# Changing an antibody against a bacterial RNase P protein

The antibody Fv in this walk-through covers a patch of the bacterial ribonuclease P protein component where strands meet a helix and its neighbouring loops. The surface mixes basic and acidic side chains with exposed backbone and some hydrophobic residues.

Target sequence: MKPRFRITRAIDFKRVRHLGKTYTHPLAVLKIAQGEAENSRAGIITGKSIGNAVVRNRAKRRLRATLSKFLPFLIKPSDLLVIAREPINNATSVDLINAVKQLLNRAELIDSEDYDAGRPAS

Starting design: VH: QITLKESGPTLVKPTQTLTLTCTFSGFSLSNSTISMSWIRQPPGKALEWLASIFFNGRKYYNPSLKSRLTVTKDTSKNQVVLTMTNMDPVDTATYYCARDEYRTFDYWGQGTLVTVSS VL: DIQMTQSPSSLSTSVGDRVTITCRASQDIYNDLAWYQQKPGKAPKLLIYDAKTLYSGVASRFSGSGSGTDFTFTISSLQPEDVATYFCQQGYQRPLTFGQGTKLEIK

Here is the predicted structure of the unmutated complex.
């Protein structure tokens, strides 16, 4: 995921974490808030409950790769925070794509029918 | 101060087309997290979601009524308009416009009763 | 379409009593549930969203719990002004759907 699409400032992480609307899934939790930049930005949290540093870095890499697939389909600019849950470690790539697709569709950040048909939002 | 108000006819004959206007103030549809929806409630019955429209013009309709509904917006006038064709007595209901954020309706108009009768 | 079923359909109880209303979804809706209050002749008012989160300005005697398919709405101590019909609503998928309502009355 390109650096311009990452949340980097601590104040932005705090804002989304505390004020963002929350969507839950067995593999991950999505928090969203109205974007403050022209493009959507995403942050990923892999807590110690996920595993050691190697395990956490793998989960982070998988989530970043998965989120990058959805960026062209985002309907509106938003700040996203994805919090990994431990079951992600045993999830297939297909399971992870489906989890993120569901979360983004529930949050009204994509239309899953447009994504499945390859129709980008803009 | 956020306000929503429905306006339009209160009596419609069967087969006629209903047009309702929602005029709102205190917010703008240019906010990327907000959409406007139409919801109806027949007397003594459950609420039924009809349609939603987003600031970018995306529209969603209840599939059971999709062929009869059109929702449009005029953001310069702070208005959303619902058109429902081929009205029938079973469509007699109070019609609400509501603001929603993430599919949760935090502000509602007072509603307008539309009676469909010969 | 997701059907939302409330129980009971009506309830009569006394001021100060604890009130419990349940809502069941026909499929997993995760935490995408809201609760509304509707007084006679008035529009609904949002009380609770995300299953458990109290909407701004709503009295603390109202609460929500549950996830998945089974949800509960509670009034910890019934007040006279709480006479109304209460609805759940799922936001998981379109069409957005409402429970049939629970009419709450005071004995």
């Amino acid at each position: 995921m390109k650096p311009r699409f990452r949340i980097t400032r601590a104040i932005d992480f705090k804002r989304v974490r505390h004020l963002g609307k929350t969507y839950t899934h067995p593999l991950a939790v999505l928090k969203i808030a109205q974007g403050e930049a022209e493009n959507s930005r995403a942050g990923i949290i892999t807590g110690k409950s996920i595993g050691n540093a190697v395990v956490r870095n793998r989960a982070k890499r998988r989530l970043r790769a998965t989120l990058s697939k959805f960026l062209p389909f985002l309907i509106k600019p938003s700040d996203l925070l994805v919090i990994a849950r431990e079951p992600i470690n045993n999830a297939t790539s297909v399971d992870l794509i489906n989890a993120v697709k569901q979360l983004l569709n529930r949050a009204e950040l994509i239309d899953s029918e447009d994504y499945d048909a390859g129709r980008p939002a803009s | 101060q956020i306000t929503l108000k429905e306006s339009g006819p209160t009596l419609v004959k069967p087969t006629q087309t209903l047009t309702l206007t929602c005029t709102f103030s205190g917010f703008s549809l240019s906010n990327s997290t907000i959409s406007m929806s139409w919801i109806r409630q027949p007397p003594g019955k459950a609420l039924e979601w009809l349609a939603s429209i987003f600031f970018n013009g995306r529209k969603y309709y209840n599939p059971s009524l999709k062929s009869r509904l059109t929702v449009t917006k005029d953001t310069s006038k702070n208005q959303v308009v619902l058109t429902m064709t081929n009205m029938d007595p079973v469509d007699t209901a109070t019609y609400y416009c509501a603001r929603d954020e993430y599919r949760t309706f935090d502000y509602w108009g007072q509603g307008t009763l539309v009676t469909v009768s010969s | 379409d997701i059907q939302m079923t409330q129980s009971p359909s009506s309830l009569s109880t006394s001021v100060g009593d604890r009130v419990t209303i349940t809502c069941r979804a026909s499929q997993d809706i995760y935490n995408d549930l809201a609760w509304y209050q509707q007084k006679p002749g008035k529009a609904p008012k949002l009380l609770i969203y995300d299953a458990k989160t109290l909407y701004s300005g709503v009295a603390s005697r109202f609460s929500g719990s549950g996830s998945g398919t089974d949800f509960t709405f509670t009034i910890s101590s019934l007040q006279p002004e709480d006479v109304a019909t209460y609805f759940c609503q799922q936001g998981y998928q379109r069409p957005l759907t409402f429970g049939q309502g629970t009419k709450l009355e005071i004995k």

Nothing here is measured in a lab: structures and outcomes alike are computed predictions. Binder residues carry the prefix VH or VL, and the others belong to the target. Numbering runs sequentially along each chain. Each round is compared with the parent, the best design so far.

## Round 1: VL D32W/Y92D

VL D32W/Y92D scores far below the parent and is dropped. In the parent, VL D32 in CDR-L1 forms a salt bridge with R106, while VL Y92 in CDR-L3 lies against R106 and hydrogen-bonds to Q102. The variant cannot be placed reliably on the target. Losing these partners of the helix is a plausible cause, but the two changes cannot be separated.

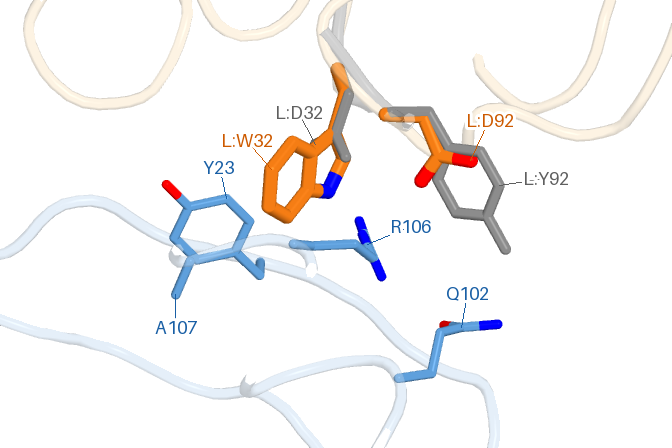
VL D32W/Y92D laid onto the parent's pose, with old side chains gray, new ones orange and target residues, including Q102 and R106, blue. Throughout, dashed lines are the polar contacts of just the one model drawn; the text counts only contacts that most of the models share.

## Round 2: VL D32E

VL D32E also scores far below the parent, so aspartate stays. Glutamate keeps the salt bridge with R106, but the hydrogen bond from VL N31 to the T24 side chain disappears, as do two VH contacts. The extra methylene may nudge the whole Fv, which suggests that reach matters here as well as charge.

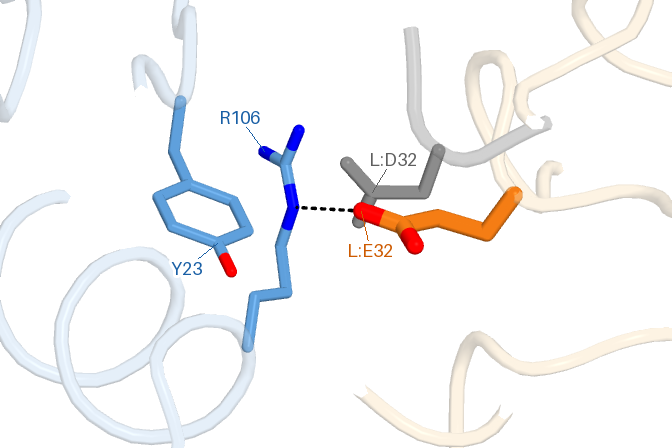
VL D32E beside target Y23 and R106.

## Round 3: VH T33W/T104E

VH T33W/T104E scores above the parent and replaces it. In CDR-H1, VH T33 touches only Q34, whereas tryptophan spreads across I32, A33, Q34, K76 and S78 and hydrogen-bonds to the P77 backbone. In CDR-H3, VH T104 has no lasting partner, whereas glutamate forms a salt bridge with K21. Broader packing and the new charge pair could both contribute.

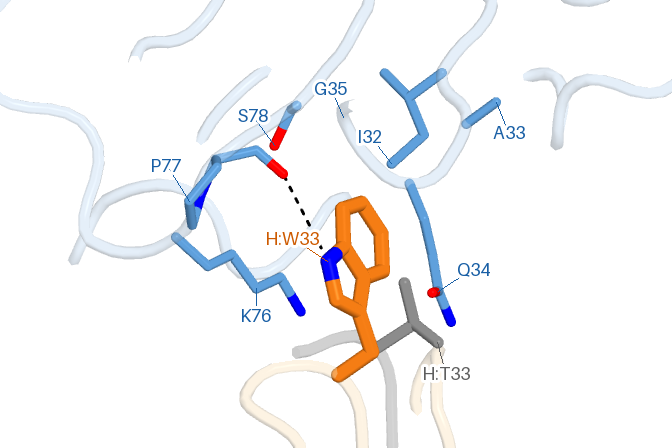
VH T33W among target I32, A33, Q34, K76, P77 and S78.

## Round 4: VL Y30L/D32M

With VL Y30L/D32M, the design scores far below the parent and is set aside. VL Y30 in CDR-L1 normally rests against H25, P26, Q102 and R106 and hydrogen-bonds to Q102. Leucine cannot make that bond, and methionine cannot replace the salt bridge of VL D32. No dependable pose emerges, though the result fits the sensitivity of VL position 32 in round 2.

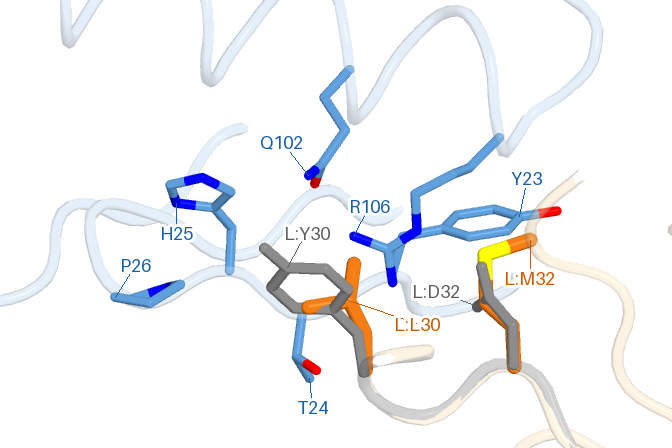
VL Y30L/D32M overlaid on the parent's pose near target H25, P26, Q102 and R106.

## Round 5: VL Y30N/N31S

VL Y30N/N31S scores far below the parent, which stands. VL N31 ties CDR-L1 to a strand through hydrogen bonds with the T22 and T24 backbone, and also bonds to the T24 and R106 side chains. The shorter serine holds none of these. VL N30 picks up bonds to T24 and R106, but these apparently do not make up for the original network.

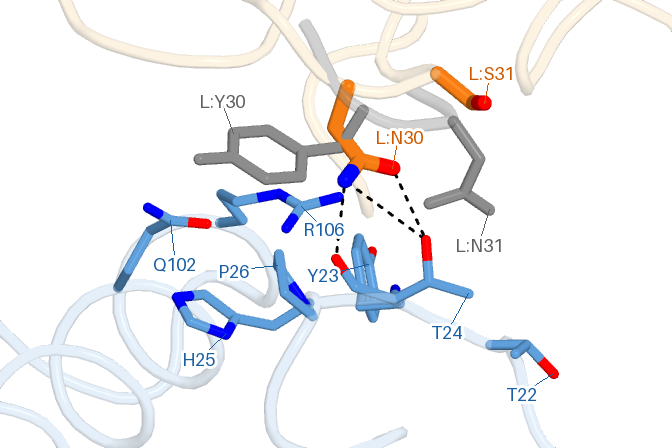
VL Y30N/N31S with target T22, T24, H25, Q102 and R106.

## Round 6: VH W33Y/Y60K

VH W33Y/Y60K scores about level with the parent and is not kept. Tyrosine covers less surface than tryptophan, retaining Q34 and K76, but hydrogen-bonds to the G35 and P77 backbone. In CDR-H2, VH Y60K trades a hydrogen bond to D111 for salt bridges with D111 and E113. Both changes may be neutral, or a gain may cancel a loss.

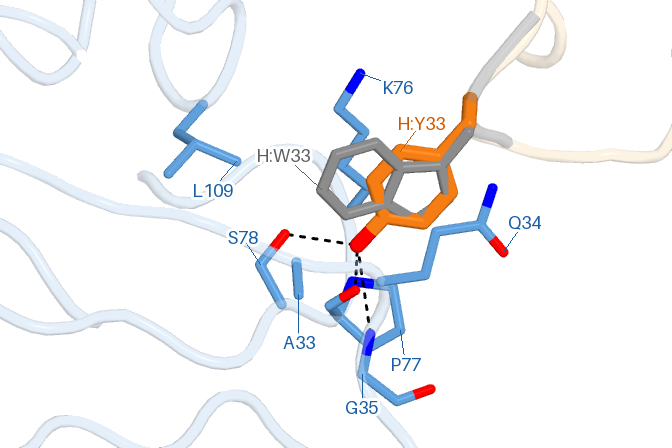
VH W33Y near target Q34, G35, K76 and P77.

## Round 7: VH S32P

On its own, VH S32P scores about the same as the parent, which remains in place. The CDR-H1 serine only grazes K76 and P77, while proline settles against K76. Elsewhere, VH R58 loses its salt bridge with D114. The loop seems to accept a rigid residue without clear benefit.

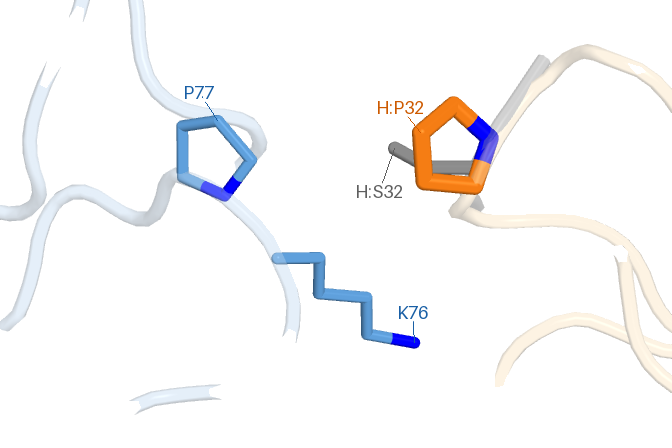
VH S32P beside target K76 and P77.

## Round 8: VH N56P/VL Y92P

The pair VH N56P/VL Y92P scores on a par with the parent and is not carried forward. VH N56 in CDR-H2 merely brushes the target's C-terminus, so little contact is lost there. VL P92 still leans on R106 but gives up the tyrosine's hydrogen bond and packing with Q102. Those contacts appear dispensable in this setting.

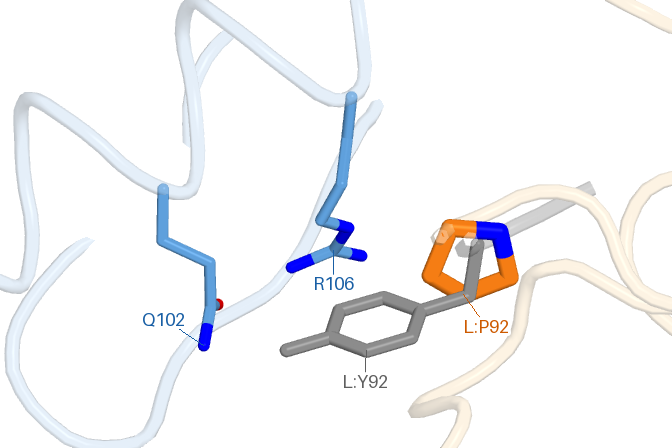
VL Y92P next to target Q102 and R106.

## Round 9: VH R103Y

VH R103Y scores far below the parent and is discarded. This CDR-H3 arginine hydrogen-bonds to the N105 backbone, lies along E108 and forms a salt bridge with it. Tyrosine offers bulk without the charge or flexibility, and the variant's placement becomes uncertain. The arginine probably anchors the loop at the end of the helix.

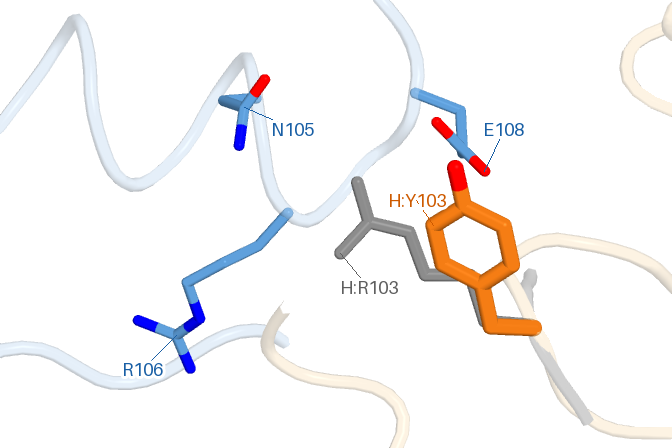
VH R103Y superimposed on the parent's pose near target N105, R106 and E108.

## Round 10: VH S32P/Y60K

Combined as VH S32P/Y60K, two earlier changes score above the parent, and both are kept. Proline again meets K76, and lysine replaces the tyrosine's hydrogen bond with salt bridges to D111 and D116. VH W33 also reaches L109. Since proline alone makes little difference, the gain likely involves the lysine, whose charge suits this acidic stretch. Whether it needs the proline is untested.

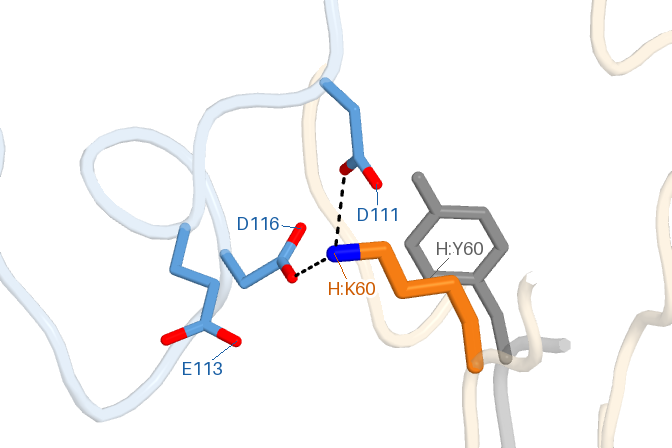
VH Y60K with target D111, E113 and D116.

## Round 11: VH R58K

VH R58K scores about even with the new parent, so arginine stays. At this CDR-H2 position, either side chain lies against D111 and forms a salt bridge with it. A long, positively charged residue of either kind seems sufficient.

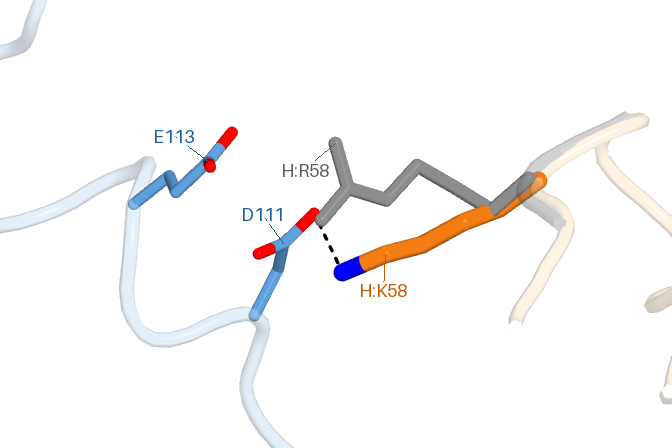
VH R58K near target D111 and E113.

## Round 12: VH R103E

The charge reversal VH R103E scores far below the parent and is dropped. It removes the arginine's links to N105 and E108, and no trustworthy pose results. In the parent's geometry, glutamate would face E108 with VH D100 already nearby, so repulsion may add to the damage. Because neutral tyrosine also fares badly, losing the arginine is the likely common cause.

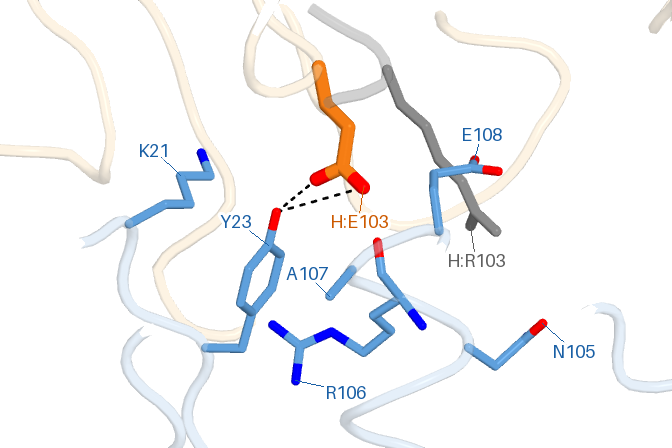
VH R103E laid onto the parent's pose near target N105, R106 and E108.

## Round 13: VL Y30A

VL Y30A scores roughly level with the parent, which is retained. Alanine gives up the ring's packing and its bond to Q102, and only skims T24 and R106. A residue can thus make many contacts and still be replaceable. This points toward VL D32M in round 4 and VL N31S in round 5 as the costly changes, although leucine or asparagine at VL position 30 could do harm of its own.

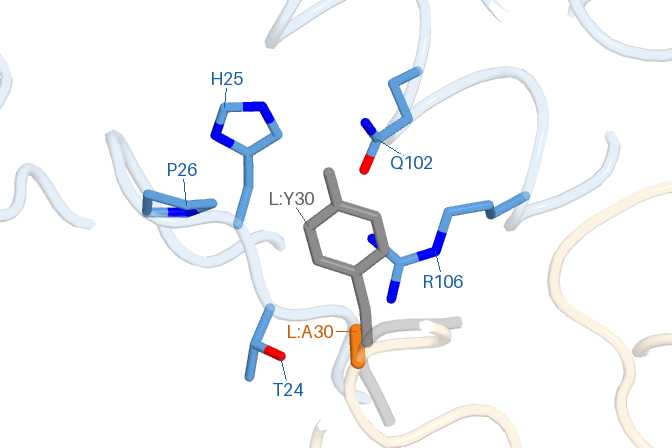
VL Y30A among target T24, H25, P26, Q102 and R106.

## Round 14: VH W33L/E104T

With VH W33L/E104T, the design scores far below the parent, and neither change is kept. Leucine reaches only Q34 out of the broad patch under tryptophan, and threonine loses the salt bridge with K21. This mirrors round 3, again without showing which position matters more.

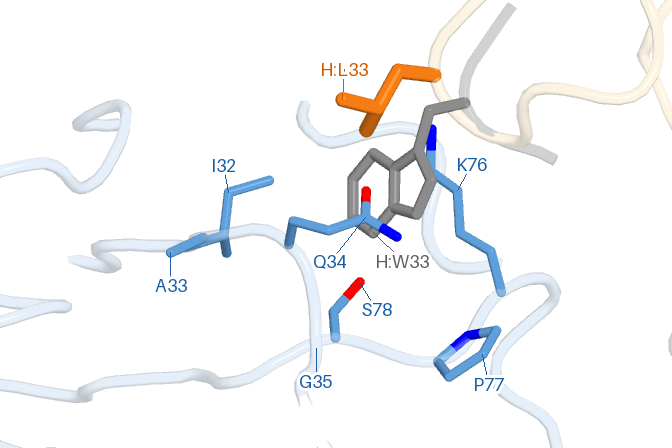
VH W33L with target I32, A33, Q34, K76 and S78.

## Round 15: VH D106R

VH D106R scores above the parent and is adopted. The CDR-H3 aspartate has no persistent contact with the target, and arginine makes only a glancing one with K21, itself positive. The contacts do not explain the gain, though an indirect effect on loop shape is possible.

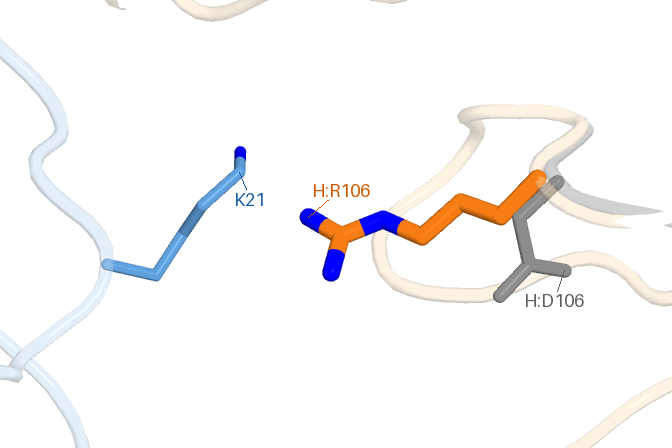
VH D106R near target K21.

## The resulting design

The best design carries VH S32P/T33W/Y60K/T104E/D106R with VL unchanged. It scores far above the start, and its interface is predicted with confidence.

Final design: VH: QITLKESGPTLVKPTQTLTLTCTFSGFSLSNPWISMSWIRQPPGKALEWLASIFFNGRKKYNPSLKSRLTVTKDTSKNQVVLTMTNMDPVDTATYYCARDEYREFRYWGQGTLVTVSS VL: DIQMTQSPSSLSTSVGDRVTITCRASQDIYNDLAWYQQKPGKAPKLLIYDAKTLYSGVASRFSGSGSGTDFTFTISSLQPEDVATYFCQQGYQRPLTFGQGTKLEIK

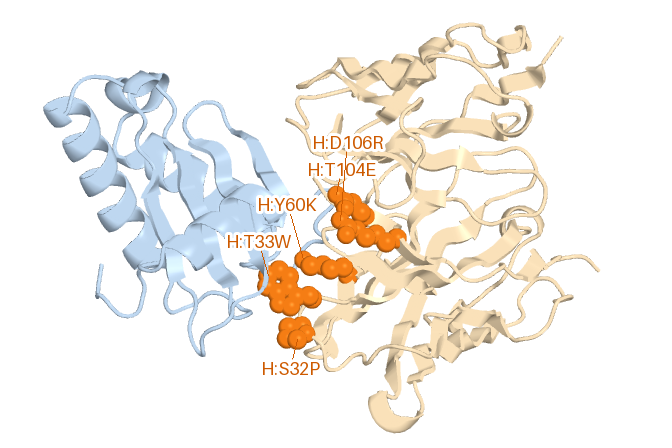
The whole final complex, with the target pale blue, the binder pale orange and side chains that differ from the start as orange spheres.

## What this target wants from a binder

The predictions favor a precise polar core: aspartate at VL 32 facing target R106, arginine at VH 103 engaging N105 and E108, and probably asparagine at VL 31 bonding to T22 and T24.

Around that core, they favor a large aromatic residue at VH 33 over Q34 and K76, together with glutamate at VH 104 opposite K21. Positive side chains at VH 58 and VH 60 suit the acidic stretch around D111, with the gain from VH K60 seen alongside VH P32. Arginine is preferred to aspartate at VH 106, for unclear reasons.

VL 30 tolerates alanine, and VL 92 appears to tolerate proline. The changes to avoid are lengthening or neutralizing VL D32, replacing VH R103, disturbing the hydrogen bonds of VL N31, and shrinking VH W33 while removing the charge of VH E104.